The target is the DUF1492 domain-containing protein from Negativicoccus succinicivorans.

Target sequence: MNLTAEERIKVERTRKYLGQIRGARRRVAKLEEELDKLRSGGIGGIKLDDVCVQTSGHGGLDLKVIRIMEYEEILDCEKTTILTIKNKIVREITLVYDYEQRNLLSDRYIHEKKWETIMESIHVDRSTVFRIHNRALIAFYDINQAAVEEFMTFYPCCD

Starting binder sequence: ELEELMRIYEELRERAGPDARRLLDRIRRLLYVVFYLPPSPEQREKYIRMIIRYMERVIYLIENQ

Predicted starting complex, target first:
């Protein structure tokens, strides 16, 4: 548990990078919920993040259809992106030399297993699994630094 | 081309209020995908059109705050 300042940065940035898949799944779930509400036809349920400017003489039904199509477009993009990111991260995990570290990263970030499940499967206590986790994140960073830092350009860690 | 879009995004983020946050988050994600996870040429063109459309909406929100 005595990580240097440099090691703590590697752990933090790599954890955020590997967490993209879970973040993307949460966004998809929220978008699907919003799309379901929009399709249900609630009067006045349209949100401001999509500017509601009537053009070309269209009525409220036309605006609703346009918003449904836009939500479907965004949702398709997010689902396609999840697959691309997942495949990329799976390949990057295989570059980590240590078998135990690779398996832990895959279990945690690809298969999204709970820590308790991982601990049971490899027969270790909590302090041990987190030690392996920190080592795995550092090893991942050291061999995949460019990918992690490219992501951090778009998603800086501070606050 | 993509570098210019990133500069425009950063300018819009600085000027925009909370109403544009979701649109700005979508733009940023699309820029990451297009720049670092290159899609097929067809998907790339689609994503760039989405970025531009969302930027126009952010500009509208800034001007009508």
């Amino acid at each position: 548990m005595n990580l240097t300042a440099e090691e703590r940065i590697k752990v933090e940035r790599t954890r955020k990078y590997l967490g993209q898949i879970r973040g993307a799944r949460r966004r998809v779930a929220k978008l699907e919920e919003e799309l379901d509400k929009l399709r249900s036809g609630g009067i006045g349920g349209i949100k401001l993040d999509d500017v509601c400017v009537q053009t070309s003489g269209h009525g409220g039904l036309d605006l609703k259809v346009i918003r449904i199509m836009e939500y479907e477009e965004i949702l398709d993009c997010e689902k396609t992106t999840i697959l691309t990111i997942k495949n990329k991260i799976v390949r990057e995990i295989t570059l980590v030399y240590d078998y135990e570290q690779r398996n832990l990263l895959s279990d945690r970030y690809i298969h999204e297993k709970k820590w308790e499940t991982i601990m049971e499967s490899i027969h270790v206590d909590r302090s041990t699994v987190f030690r392996i986790h920190n080592r795995a994140l550092i090893a991942f960073y050291d061999i995949n630094q460019a990918a992690v830092e490219e992501f951090m350009t778009f998603y800086p860690c501070c606050d | 081309e993509l570098e210019e879009l990133m500069r425009i995004y950063e300018e819009l983020r600085e000027r925009a209020g909370p109403d544009a946050r979701r649109l700005l988050d979508r733009i940023r994600r699309l820029l990451y995908v297009v720049f670092y996870l290159p899609p097929s040429p067809e998907q790339r063109e689609k994503y760039i059109r989405m970025i531009i459309r969302y930027m126009e909406r952010v500009i509208y929100l800034i001007e009508n705050q």

All structures and effects described here are computational, with prediction rather than experiment deciding each outcome.

The first mutant carries M50N. In the starting design, which serves as the parent, Met50 lies on the binder's third helix against the target's Glu73 and Ile74. The substitution is predicted to make the binder bind worse. Asn50 still meets Glu73 but loses Ile74, and a new hydrogen bond from binder Tyr47 to target Thr81 does not make up the difference. A short, polar amide is probably a poor replacement for methionine beside a hydrophobic isoleucine.

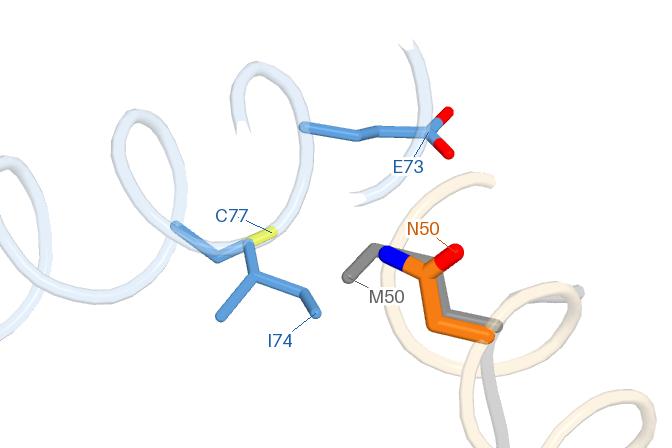
M50N beside target Glu73, Ile74 and Cys77, with the old side chain in gray, the new one in orange and target residues in blue. In every panel, a dashed line is a polar contact in that particular model; some don't hold up in repeat predictions, and the text doesn't count them.

Next comes R28G/L30M/F35L/L37F. On the binder's second helix, Arg28 rests on target Phe154 and Tyr155, Leu30 grazes Cys77, and Phe35 meets Phe154. Leu37, in the following loop, sits against the target's Thr84, Ile85 and Lys88. This mutant is annotated as affinity-lowering in the prediction. Leu35 and Phe37 keep the same partners, but Gly28 only brushes the target and Met30 has no lasting contact. The binder shifts, and its Arg22 loses a salt bridge to target Glu34. Lost packing may contribute, though no single substitution can be blamed.

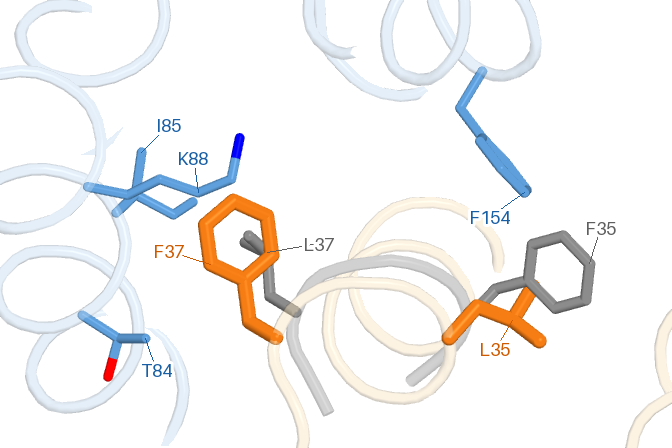
L37F and F35L with target Thr84, Ile85, Lys88 and Phe154.

L31H changes a second-helix leucine that only just reaches the target's Phe154. Swapping in histidine is expected to leave a weaker binder. His31 itself makes fuller contact with Phe154, but binder Met6 and Arg28 lose their hold on that ring, and the salt bridge from Arg22 to target Glu34 disappears. The polar histidine may disturb the arrangement of its neighbors, so that a local gain costs more elsewhere.

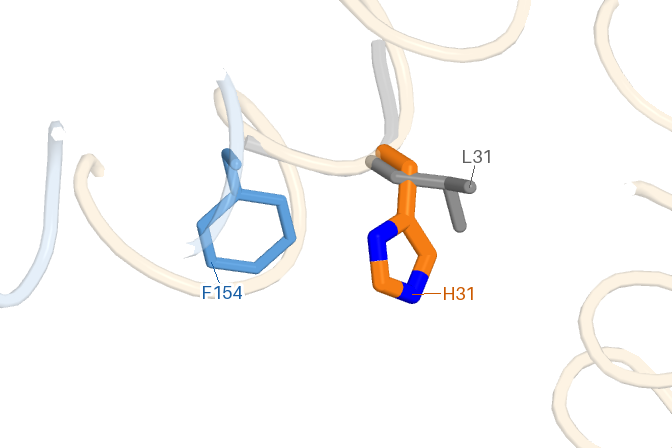
L31H beside target Phe154.

Y36N replaces a tyrosine at the end of the second helix that lies against target Glu150 and Phe154. The modelled binder holds the target about as well as before. Asn36 keeps Glu150 and lets go of Phe154, suggesting that an aromatic ring is dispensable here, perhaps because other binder residues already cover Phe154. The parent retains tyrosine.

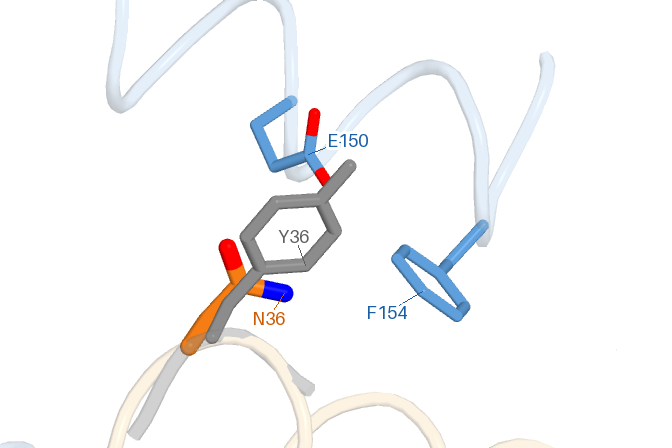
Y36N with target Glu150 and Phe154.

R29V alters a second-helix arginine in mixed surroundings: it forms a salt bridge with target Glu78 but also presses against the positively charged Arg27. The computed annotation is affinity-lowering. Val29 makes only glancing contact with the target's Arg27, Glu78 and Tyr155. It removes the like-charge pairing, but the likely problem is that it gives up the salt bridge and offers no polar interaction in return.

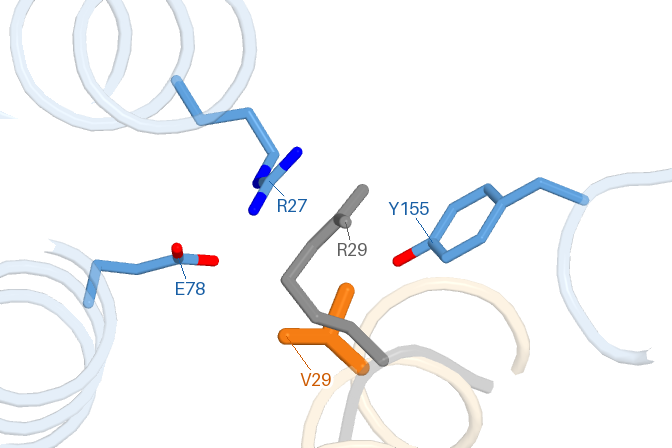
R29V among target Arg27, Glu78 and Tyr155.

M50I returns to the methionine that contacts target Glu73 and Ile74. Swapping in isoleucine gives a weaker predicted binder. Like asparagine, Ile50 keeps Glu73 and loses Ile74, and binder Arg28 also comes away from target Tyr155. Hydrophobic character alone is evidently insufficient here. What seems to matter is whether the side chain is positioned to meet Ile74.

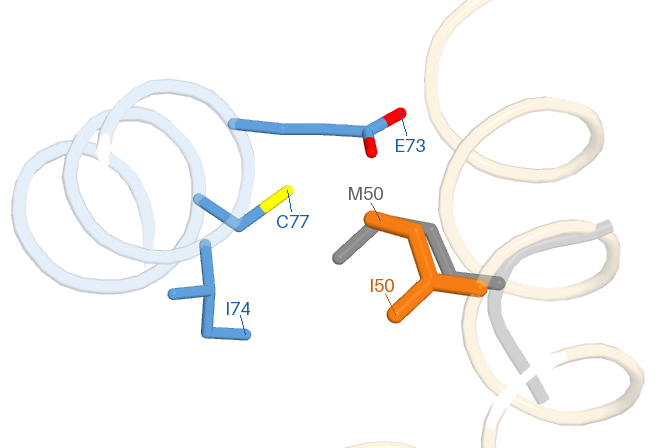
M50I with target Glu73, Ile74 and Cys77.

In L31R/Y36F/L37I/R53D, the original residues span much of the interface. Leu31 grazes target Phe154, Tyr36 meets Glu150 and Phe154, Leu37 rests on Thr84, Ile85 and Lys88, and Arg53, on the third helix, pairs with Glu73. Together the substitutions are predicted to make binding far worse. The mutant has no reliable placement on the target, so its contacts cannot be read. Putting an acid near Glu73 and a charge near Phe154 are both plausible liabilities, but neither is tested alone.

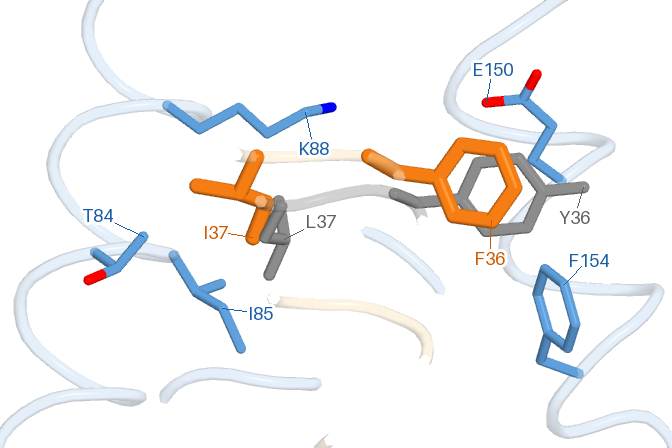
L37I and Y36F with target Thr84, Ile85, Lys88, Glu150 and Phe154.

R28V shortens the arginine lying across the target's Phe154 and Tyr155. This variant is annotated as roughly affinity-preserving in the model, and the parent stays as it is. Val28 keeps Phe154 but not Tyr155. Binder Leu2 now reaches Phe154 while Phe35 leaves it, and Arg22 loses target Glu34. The nonpolar contacts around Phe154 seem able to rearrange, with no strict need for a positive charge at position 28.

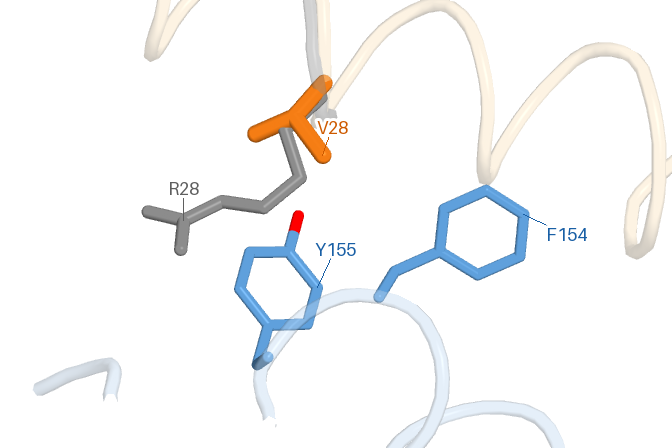
R28V beside target Phe154 and Tyr155.

R26K/R28K/L30F/Y60R changes the second and third helices. Arg26 forms a salt bridge with target Asp50 and leans on Ile74, Arg28 covers Phe154 and Tyr155, Leu30 brushes Cys77, and Tyr60 rests on Val51. Swapping in this set is expected to leave a weaker binder. Lys28 stays on Phe154 and hydrogen-bonds to its backbone, while Phe30 only skims the target. Neither Lys26 nor Arg60 finds a steady partner. The binder shifts, gaining hydrogen bonds from Tyr47 but losing the Arg22 bridge to target Glu34. Lysine preserves the charge of Arg26 without preserving its contacts here, which may be part of the cost.

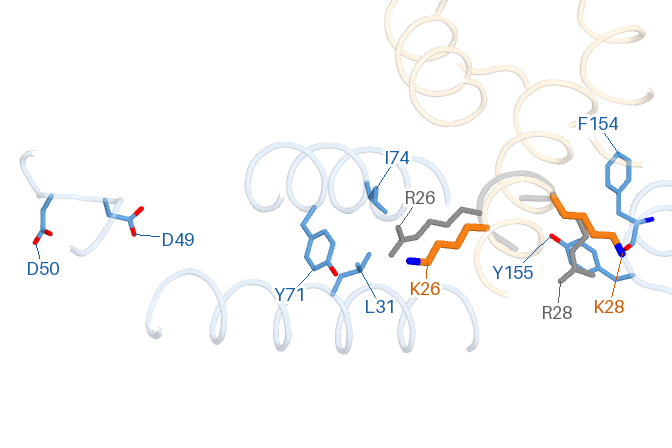
R28K and R26K with target residues including Asp49, Asp50, Ile74, Phe154 and Tyr155.

The next mutant is D19L/R22K/R28H/L37K. Early in the second helix, Asp19 barely reaches target Asp49, and Arg22 forms salt bridges with Glu34 and Asp49. Arg28 lies on the target's Phe154 and Tyr155, and Leu37 on Thr84, Ile85 and Lys88. The prediction has this mutant binding far worse, with no dependable bound arrangement. Lys37 would bring a positive charge toward target Lys88 and Ile85, a possible penalty that cannot be separated from the other changes.

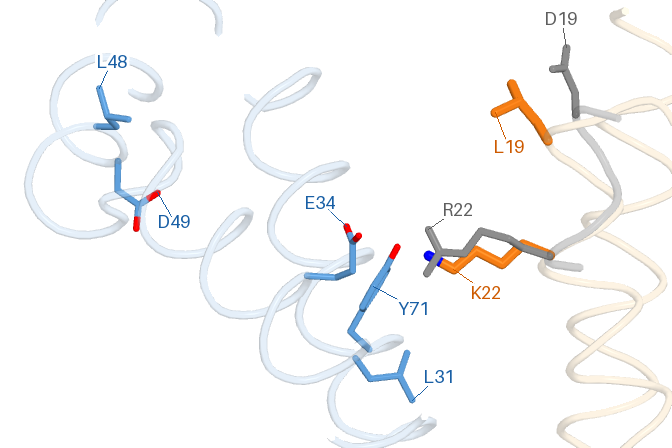
R22K and D19L with target residues including Glu34, Leu48 and Asp49.

R22K/L31K/M50I/R57K again involves Arg22, which pairs with target Glu34 and Asp49, along with Leu31 at the edge of Phe154 and Met50 on Glu73 and Ile74. Arg57, on the third helix, pairs with target Glu70 while lying near the like-charged Arg67. The combination is annotated as strongly affinity-lowering by prediction, and no trustworthy complex emerges. M50I is already unfavorable alone, and a lysine at position 31 may suit the aromatic surface poorly, but the individual shares are unknown.

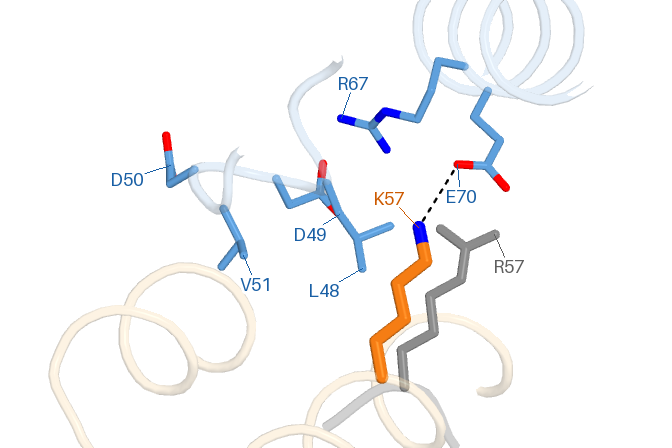
R57K with target residues including Asp50, Val51, Arg67 and Glu70.

R29N revisits the arginine between the target's Glu78 and Arg27. Swapping in asparagine is predicted to leave a stronger binder, and this mutant becomes the parent. Asn29 gives up the salt bridge, avoids the like-charge pairing and forms a hydrogen bond with target Tyr155. Valine also removes the charge yet fares worse, so the benefit probably depends on having a neutral polar group that can bond to the tyrosine.

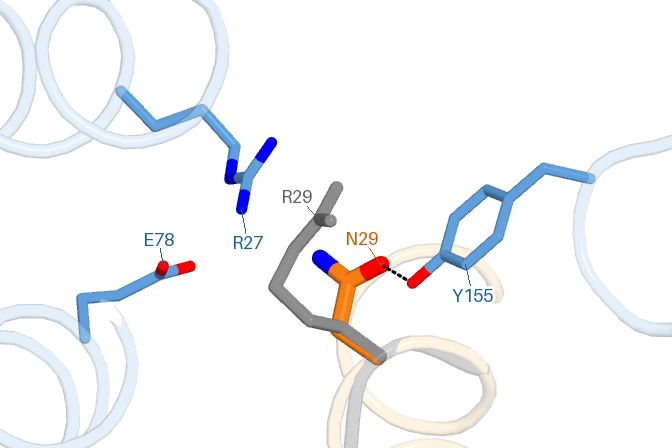
R29N among target Arg27, Glu78 and Tyr155.

R22W/Y32F/L37W/K46N is built on this new parent. Here Arg22 pairs with target Glu34, and the second-helix Tyr32 nestles against Phe151, Phe154 and Tyr155. Leu37 meets the target's Thr84, Ile85 and Lys88, while Lys46, on the third helix, touches Glu73 and pairs with Asp76. The substitutions make the computed binding far worse, leaving the binder's position uncertain. Removing positive charges that face acids and adding bulky tryptophans could both contribute.

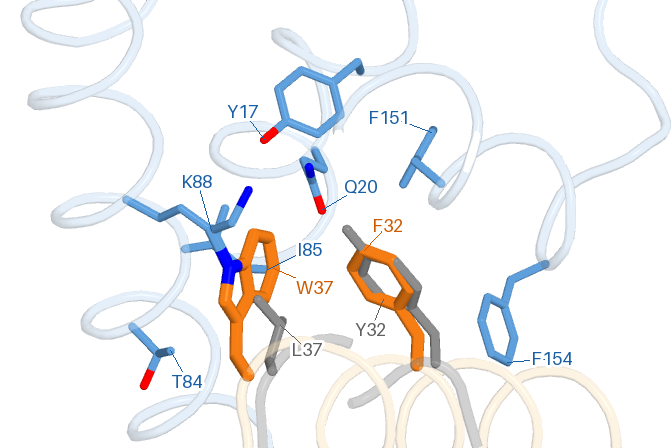
Y32F and L37W with target residues including Thr84, Ile85, Lys88, Phe151 and Phe154.

F35M exchanges a binder phenylalanine that contacts target Phe154. Its predicted annotation is essentially affinity-preserving, and it is not carried forward. Met35 lies against the same ring, suggesting that a flexible nonpolar side chain serves about as well as an aromatic one.

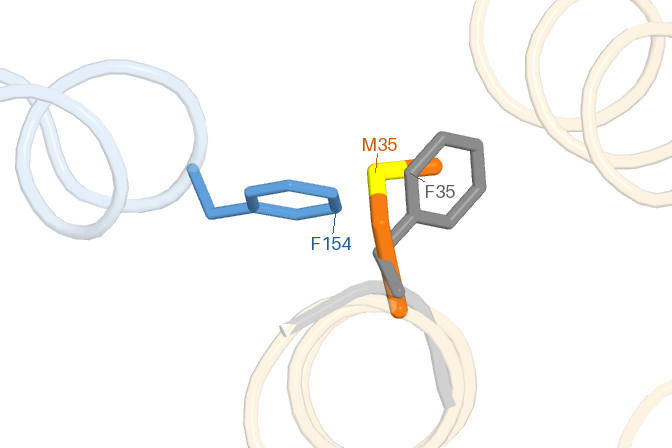
F35M beside target Phe154.

L30F, now made alone, enlarges the leucine that skims target Cys77. Swapping it in leaves a weaker binder in the prediction. Phe30 settles against Cys77, binder Lys46 also reaches that residue, and Tyr47 hydrogen-bonds to its backbone. Binder Arg22 gains a salt bridge to target Asp49 as well. These added contacts do not explain the decline, a reminder that a fuller interface need not be a better one.

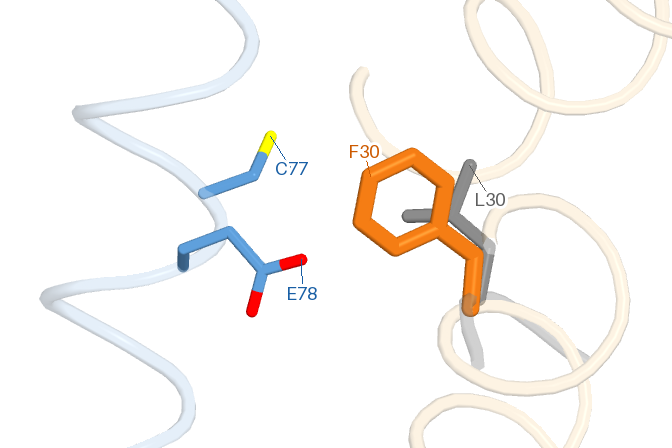
L30F with target Cys77 and Glu78.

P38D changes a proline in the loop between the binder's second and third helices that has no persistent contact with the target. The substitution is predicted to make the binder bind better, and it joins R29N in the parent. Asp38 has no steady target partner either, so contacts do not account for the gain. A change in loop conformation or overall charge is possible but unproven.

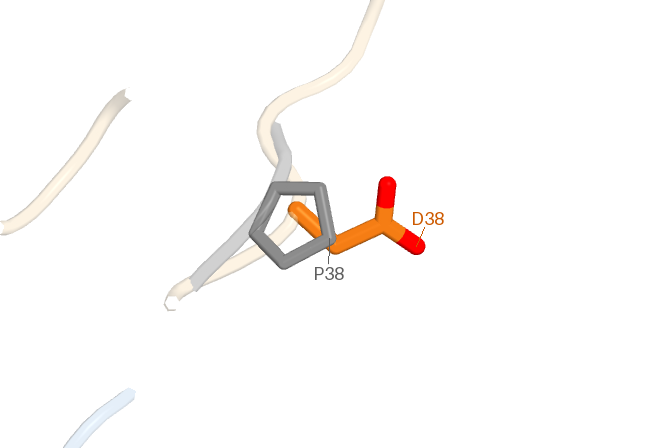
P38D, with no target residue close enough to be drawn.

L30F/V33P/Y47H/M50V alters residues facing one target helix. On the binder's second helix, Leu30 grazes target Cys77 and Val33 rests on Thr81. On the third, Tyr47 meets Cys77 and Met50 meets Glu73 and Ile74. This mutant is annotated as affinity-enhancing in the prediction and replaces the parent. Phe30 now lies across the target's Ile74, Cys77 and Glu78, and Pro33 keeps Thr81. His47 stays on Cys77 while hydrogen-bonding to Thr81, and Val50 retains Glu73 and Ile74.

Elsewhere, binder Arg13 pairs with target Asp159, and Arg28 bonds to the backbone of Phe154. Less favorably, binder Asp25 approaches Asp159, and Arg22 loses target Glu34. Since L30F alone is unfavorable in the previous parent, the smaller residues at 47 and 50 may give the ring room to settle, but no one substitution can take the credit.

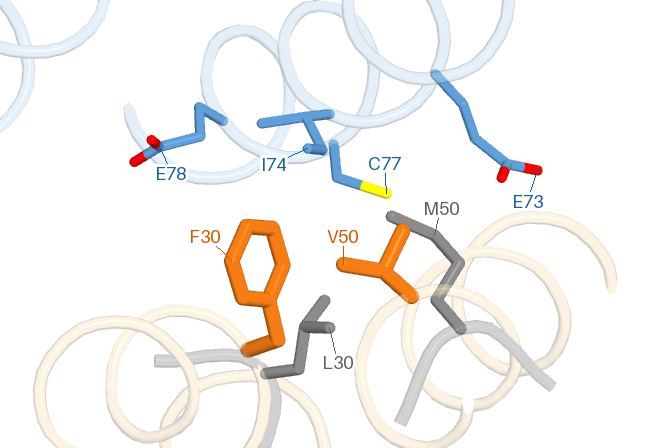
M50V and L30F with target Glu73, Ile74, Cys77 and Glu78.

The best design overall therefore carries R29N/L30F/V33P/P38D/Y47H/M50V. It has a confidently modelled interface and is predicted to bind far better than the starting design.

Final binder sequence: ELEELMRIYEELRERAGPDARRLLDRIRNFLYPVFYLDPSPEQREKHIRVIIRYMERVIYLIENQ

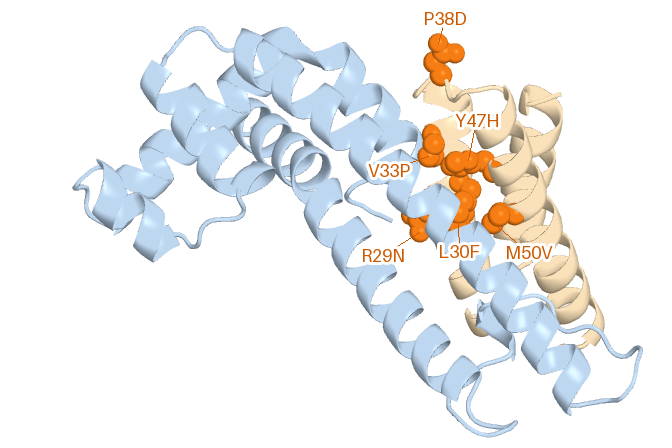
The whole final complex, with the target in pale blue, the binder in pale orange and side chains that differ from the start as orange spheres.

For this target, the predictions favor a binder that covers the aromatic patch of Phe151, Phe154 and Tyr155. Binder Met6, Arg28, Leu31, Tyr32, Phe35 and Tyr36 do this together, with valine tolerated at 28, methionine at 35 and asparagine at 36. Position 29 favors a neutral hydrogen-bonding side chain aimed at target Tyr155. Along the target helix from Glu73 to Lys88, the favored arrangement combines binder Phe30, Pro33, His47 and Val50, which are best treated as a set, with Leu37 against Ile85. Positive binder residues meet the surrounding target acids: Arg26 at Asp50, Lys46 at Asp76, Arg49 at Glu73, Arg53 at Glu70 and Glu73, and Arg13 and Arg28 at Asp159. Aspartate is preferred to proline at binder position 38, although it makes no steady contact.

The predictions argue against histidine at binder position 31, valine at 29, phenylalanine at 30 without its accompanying changes, and replacements at 50 that lose target Ile74. They also counsel caution in changing several charged and packing residues at once, since every mutant that loses its placement on the target does just that.